Mutating a minibinder against a DUF4399 domain-containing protein

The target is a DUF4399 domain-containing protein from Gammaproteobacteria. Its binding site is made mostly of loops, with a few strand residues.

Target sequence: MFKANSLLFASALMLSPLLQAAEHGSKTEAAEKAPQQAKLYIISPKDGEKVPQTFTVRFGLSGMGVAPAGVQRDNTGHHHLLIDVDDMPDLSKPLPATDKIIHFGGGQTETQVTLPPGKHTLQLVLGNYMHVPHENPIVSKKITVVVE

The binder has 80 residues, with an N-terminal tail and two helices.

Starting sequence: DNANADGNENATDEEDEQRLDGILRDYLFARILFLKMMRMAAAGGGKRKPYLERALEYAQNMVHYIRRYIKVMKRMIRRQ

All structures and binding outcomes here come from computation, and none has been measured. Each round compares a variant with the parent sequence, meaning the best design so far. Target residues are always marked as such, and all others belong to the binder.

Q: In round 1, P50 in helix 2 has no lasting target contact. Does P50→R improve or worsen binding?

A: It greatly improves predicted binding and is carried forward. R50 forms a salt bridge with target E29, and the binder shifts so that its tail meets target T111, Q112 and V113. The charge pair probably helps, as may removing a proline from a helix.

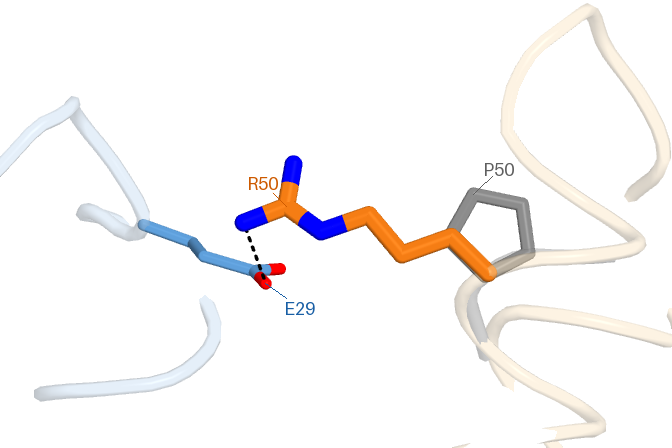
P50→R beside target E29, with the old side chain gray, the new one orange and the target blue. Each close-up shows one of several predicted models, with close polar atoms joined by dashes; the description keeps to bonds found in a majority of the models.

Q: In round 2, L20 in helix 1 also lacks a steady partner. Would L20→Y be an upgrade?

A: No, it is a predicted downgrade and is dropped. Y20 finds no partner either, while the binder moves and the tail loses the contacts just gained. The contacts do not show how tyrosine causes this.

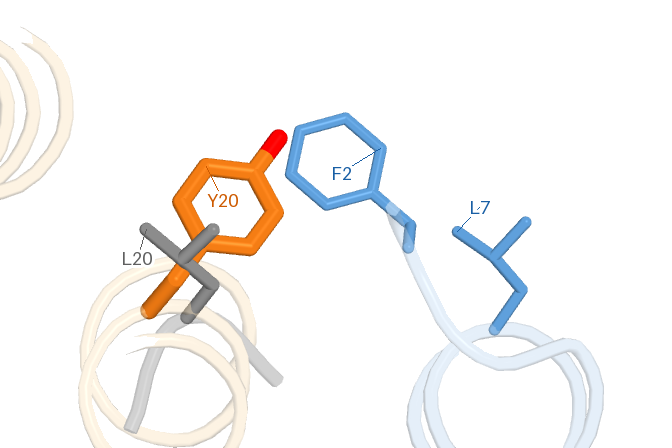
L20→Y with target F2 and L7.

Q: In round 3, L33 in helix 1 rests against target M130, and Y65 in helix 2 against target A97. Does L33→F + Y65→R hold the target more tightly?

A: Seemingly not; its modelled grip loosens sharply, and the parent sequence stays. The variant cannot be placed reliably. Crowding at 33 or losing the ring at 65 could be responsible.

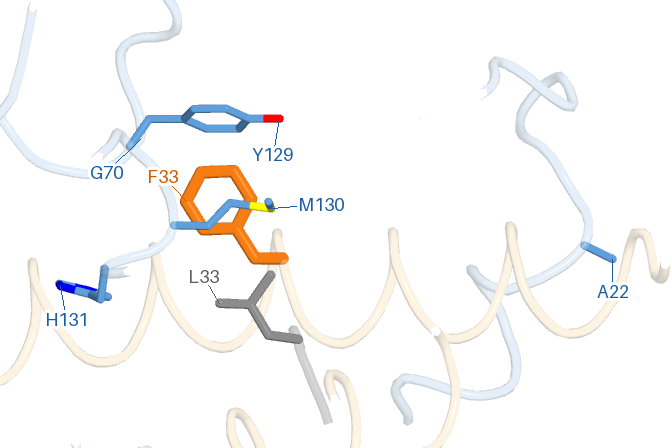
L33→F with target Y129, M130 and H131.

Q: In round 4, N2 in the tail hydrogen-bonds to target T111 and the backbone of target Q112, while E53 in helix 2 grazes target K93. True or false: N2→F + E53→F would outperform the parent sequence.

A: False; it is predicted to underperform badly and is discarded. F2 only brushes target T114, L115 and P116, F53 has no stable contact, and N4 lets go of the target strand. Either polar site may be ill suited to a large hydrophobic ring.

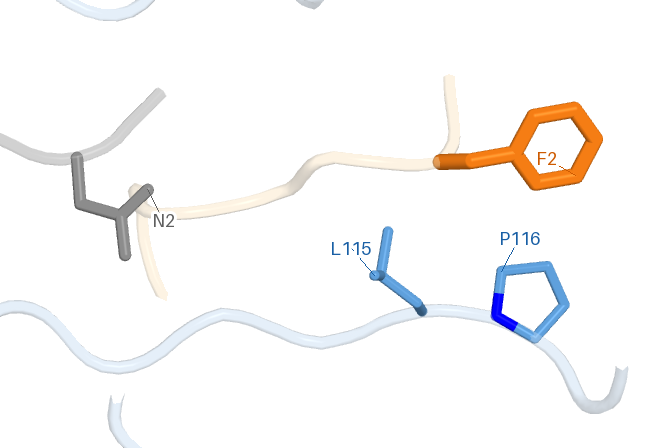
N2→F near target L115 and P116, with the old binder laid onto the new pose.

Q: In round 5, M40 in helix 1 makes no consistent target contact. Does M40→L impair binding?

A: No; computed binding is left intact, but without a gain the mutation is not kept. L40 likewise engages nothing, and L28 loses its contact with target L15 at no apparent cost.

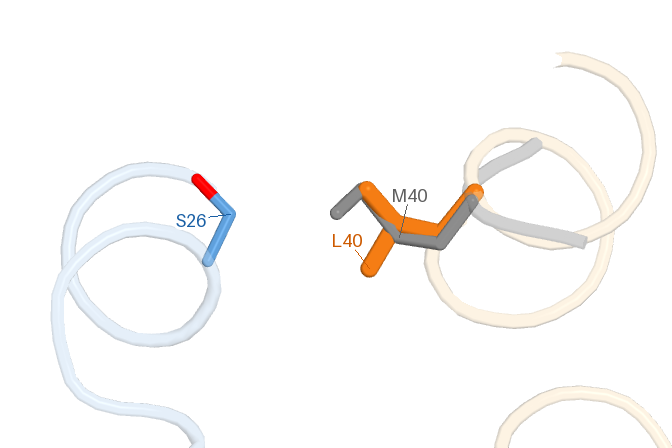
M40→L with target S26.

Q: In round 6, K36 in helix 1 touches target A22 and S26 and hydrogen-bonds to the former's backbone. Does K36→R improve or worsen binding?

A: Neither; it looks neutral in the prediction, so K36 stays. R36 merely skims target Y129 and M130, which suggests that the lysine's contacts contribute little.

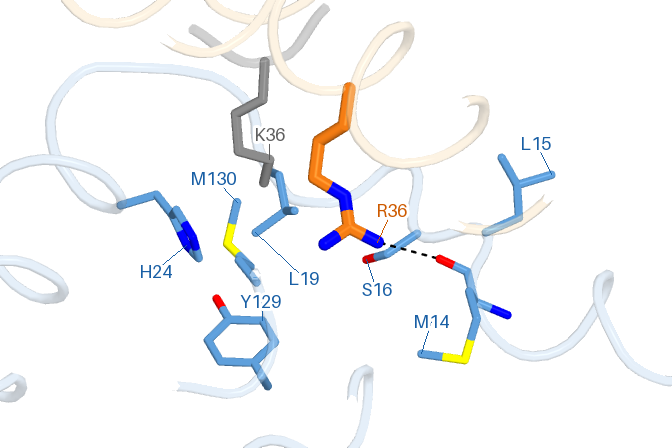
K36→R with target residues including L19, H24, Y129 and M130.

Q: In round 7, F29 in helix 1 nestles against target L18, A69, G70 and H131, and Y65 covers target A97. Would F29→L + Y65→T be an upgrade?

A: No, it is a severe predicted downgrade and is dropped. No dependable binding arrangement emerges. The smaller side chains probably cannot cover these loops as aromatic rings do, though their separate effects are unknown.

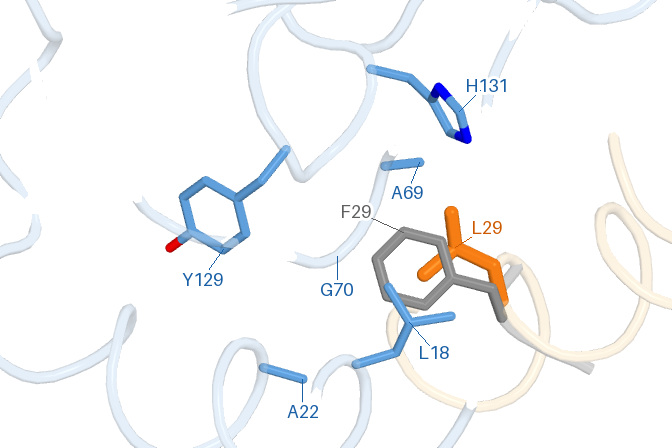
F29→L with target L18, A69, G70 and H131.

Q: In round 8, I32 in helix 1 touches target L19, while R54 in helix 2 forms a salt bridge with target E29 and lies against target P94 and V132. Does I32→F + R54→M hold on more tightly?

A: Seemingly yes, by a wide computed margin, and it becomes the parent sequence. F32 only grazes target M14, M54 keeps the contact with target P94, and in the shifted pose R50 hydrogen-bonds to the backbone of target S92. Uncharged methionine may suit the proline ring better, but neither mutation is tested alone.

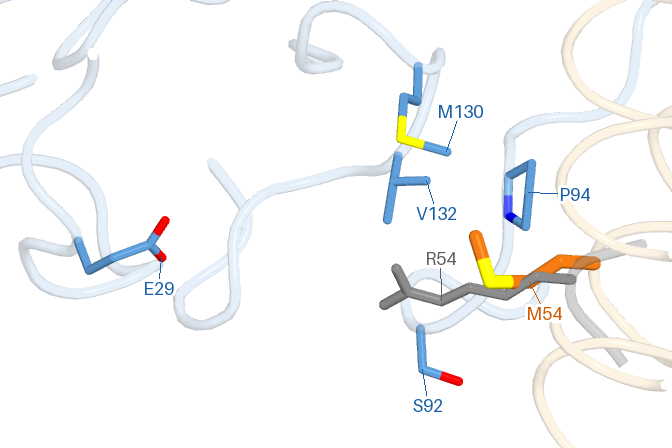
R54→M with target E29, S92, P94 and V132.

Q: In round 9, Y58 in helix 2 leans on target P94 and hydrogen-bonds to the backbone of target M130. Nearby N61 bonds to the backbone of target L95 and A97 and touches target P96 and A97. True or false: Y58→Q + N61→S would outperform the parent sequence.

A: False; it is predicted to fall far short and is rejected. Q58 scarcely reaches target P94 and L95, and S61 retains only the bond to target A97. The likely cost is losing ring packing and backbone bonds together.

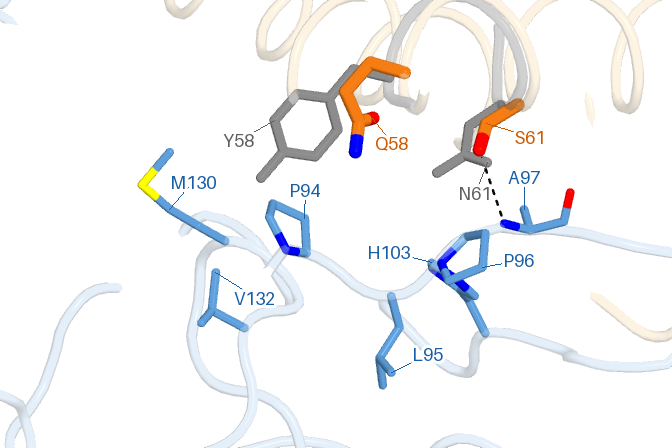
Y58→Q + N61→S with target P94, L95, P96, A97 and M130.

Q: In round 10, Y58 spans target P94 and M130, and Y65 sits against target A97. Does Y58→M + Y65→H impair binding?

A: Yes, modelled binding is heavily impaired, so both tyrosines stay. The pose shifts, with M58 meeting target P94 but lacking the hydrogen bond, and H65 hardly reaching target A97. Either loss could matter.

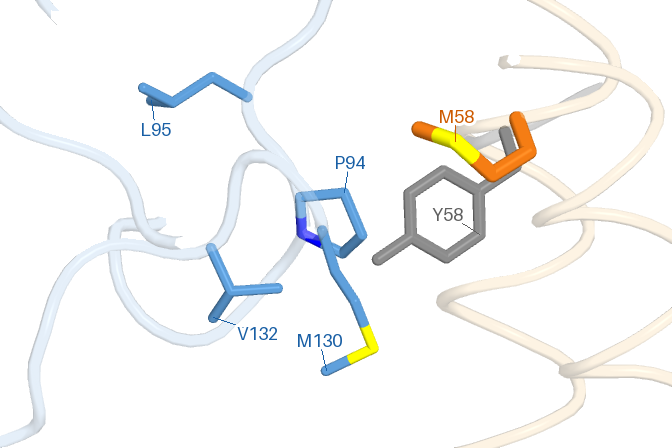
Y58→M with target P94, M130 and V132.

Q: In round 11, M40 still has no regular partner in the updated parent sequence. Does M40→L improve or worsen binding here?

A: Neither; the prediction is again neutral, and M40 stays. Leucine makes no lasting contact, consistent with a position outside the core interface.

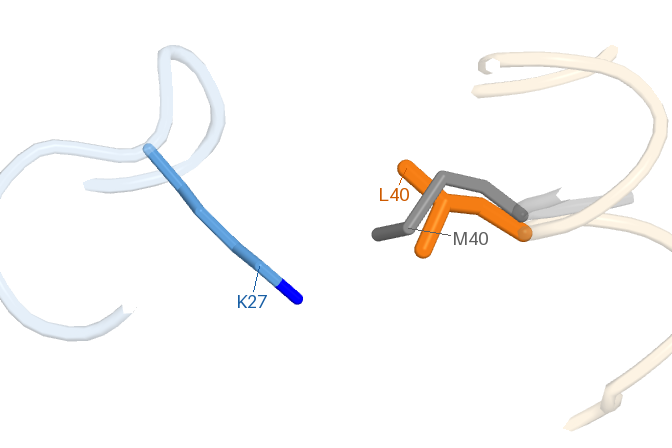
M40→L with target K27.

Q: In round 12, D1 shares a backbone-to-backbone hydrogen bond with target H103, while L35 in helix 1 has no steady contact. Would D1→A + L35→V be an upgrade?

A: No, the prediction is more of a wash, and neither is kept. The binder shifts, and neither new residue engages the target, so that terminal bond appears dispensable.

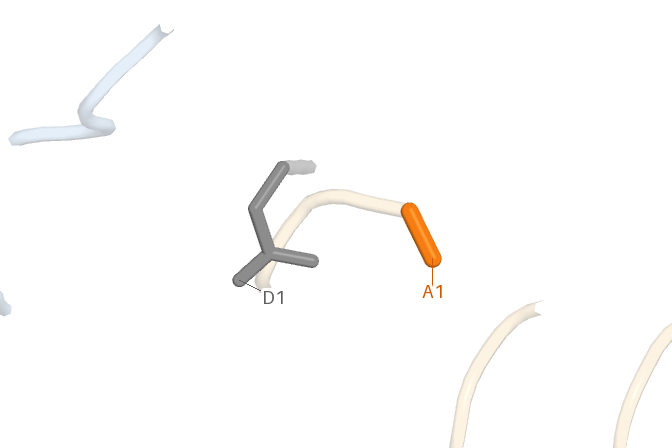
D1→A, with the old binder laid onto the new pose.

Q: Round 13 also starts from D1 and its backbone bond to target H103. Does the D1→R variant hold on more tightly?

A: Seemingly not; its computed grip stays similar, and D1 remains. R1 lies against target F104, while the tail loses contacts with target T111 and V113. These changes may cancel out, or all may be minor.

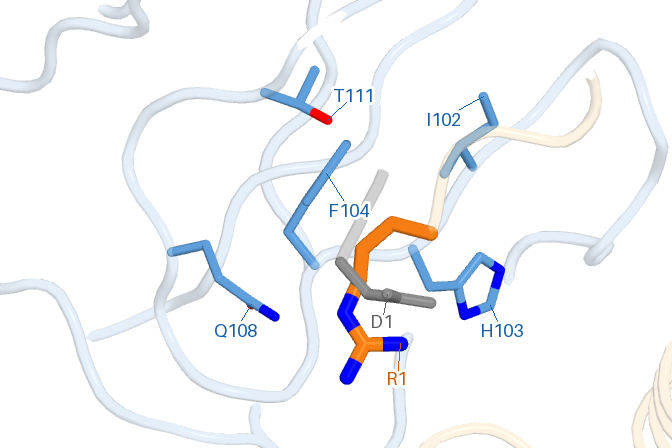
D1→R with target H103, F104 and T111.

Q: In round 14, R50 bonds to the backbone of target S92, and E57 in helix 2 touches target P94. True or false: R50→V + E57→K would outperform the parent sequence.

A: False; it is expected to do far worse and is set aside. V50 loses contact, while K57 still meets target P94 and E53 gains a salt bridge with target K93. Valine's side chain cannot hydrogen-bond, and lysine may be unwelcome near the positive target K93, so either could explain the drop.

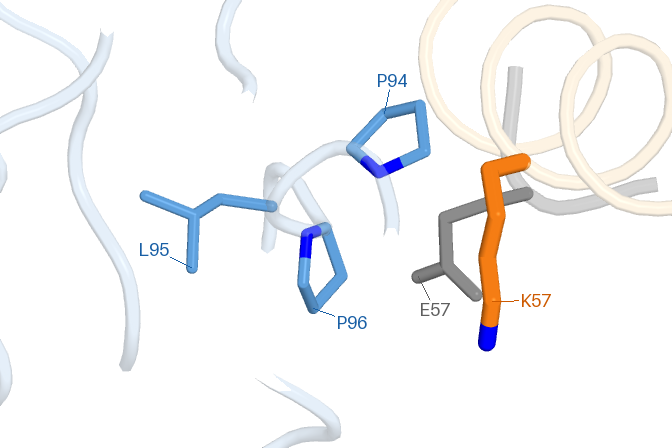
E57→K with target P94, L95 and P96.

Q: In round 15, N2 has its hydrogen bonds to target T111 and Q112. Does N2→T impair binding?

A: No; predicted binding is left intact, and the parent sequence stands. T2 just brushes target T114, and N4 loses contacts along the strand. Loosening the tail thus seems cheap, and probably does not by itself explain rounds 2 and 4.

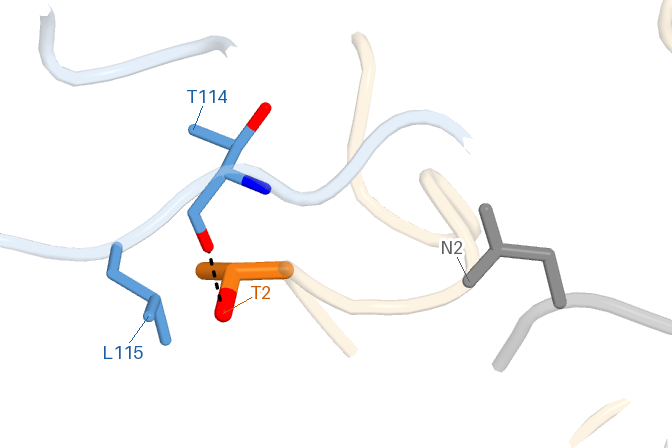
N2→T near target T114 and L115, with the old binder laid onto the new pose.

Q: Round 16 concerns the same N2, bonded to target T111 and Q112. Does N2→D improve or worsen binding?

A: Neither; it is modelled as neutral and is not adopted. D2 touches target Q112 and V113 and hydrogen-bonds to target T114, while A3 meets target I102, F104 and T111. The tail apparently has several comparable ways to settle.

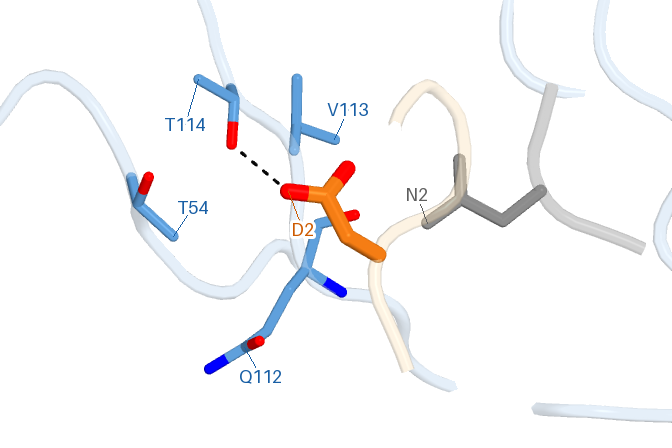
N2→D near target Q112, V113 and T114, with the old binder laid onto the new pose.

Q: In round 17, Y58 links target P94 and M130, and Y65 rests on target A97. Would Y58→A + Y65→A be an upgrade?

A: No, it is a steep predicted downgrade and is discarded. The binder has no trustworthy placement, plausibly because methyl groups cannot replace the surface of two rings.

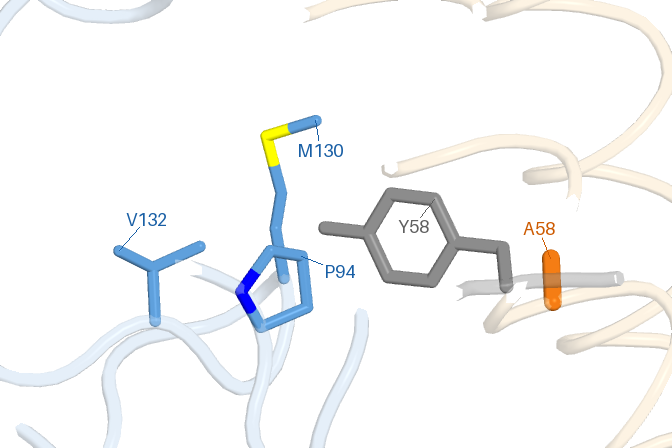
Y58→A with target P94, M130 and V132.

Q: In round 18, F29 contacts target A69, G70 and H131, while Y58 touches target P94 and bonds to the backbone of target M130. Does F29→S + Y58→F hold on more tightly?

A: Seemingly not; its modelled grip loosens greatly, and the parent sequence stays. S29 makes only glancing contact with target A69 and H131. F58 lies against target P94 and M130 without the hydrogen bond, and the tail rearranges. The missing ring at 29, the missing hydroxyl at 58, or both may be to blame.

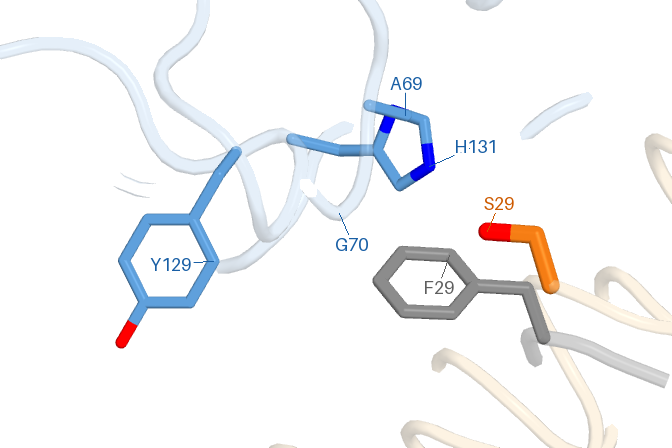
F29→S with target A69, G70, Y129 and H131.

Q: In round 19, D21 in helix 1 has no persistent contact, and E57 touches target P94. True or false: D21→R + E57→I would outperform the parent sequence.

A: True; it is predicted to outperform it and is carried forward. I57 lies against target K93 and P94, E53 gains a salt bridge with target K93, and R21 finds no steady partner. Isoleucine may suit the proline ring and the lysine's hydrocarbon stem, although an indirect contribution from R21 cannot be excluded.

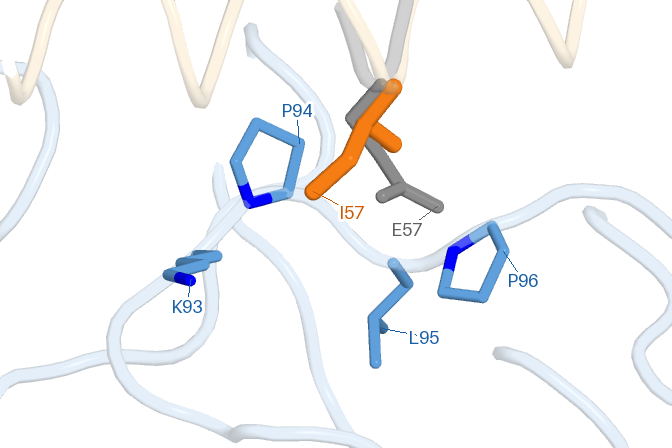
E57→I with target K93, P94, L95 and P96.

The best design overall carries D21→R + I32→F + P50→R + R54→M + E57→I. It is predicted to bind far better than the start, with a confidently modelled interface.

Final sequence: DNANADGNENATDEEDEQRLRGILRDYLFARFLFLKMMRMAAAGGGKRKRYLEMALIYAQNMVHYIRRYIKVMKRMIRRQ

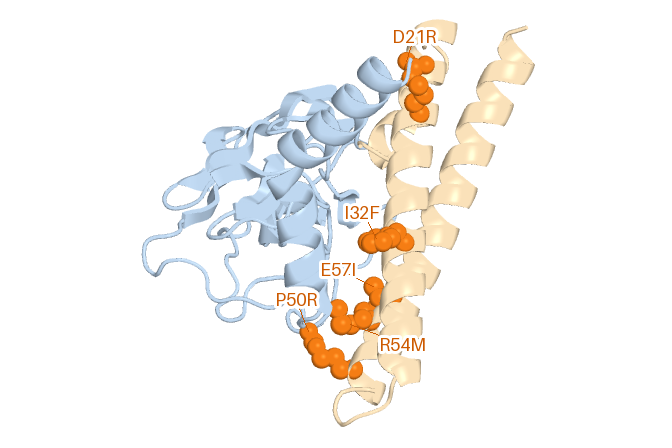
The final complex, with the target pale blue, the binder pale orange and side chains that differ from the start as orange spheres.

The predictions favor a binder whose second helix follows the target loop from S92 to D99. Nonpolar M54 and I57 flank target P94, Y58 joins that proline to the backbone of target M130, the N61 amide bonds to the loop's backbone, and H64 and Y65 cover target A97. From helix 1, aromatic F29 meets target A69, G70 and H131, while hydrophobic L33 and M37 touch target M130. At the polar edge, E53 pairs with target K93 and R50 bonds to target S92. Arginine at 50 is the only gain traced to a single mutation.

The predictions disfavor replacing F29, Y58, N61 or Y65, although that evidence comes entirely from paired mutations. They also argue against tyrosine at 20, phenylalanines at 2 and 53 together, and valine at 50 combined with lysine at 57. The mutations tried at 1, 35, 36 and 40, and small polar replacements at 2, make little computed difference.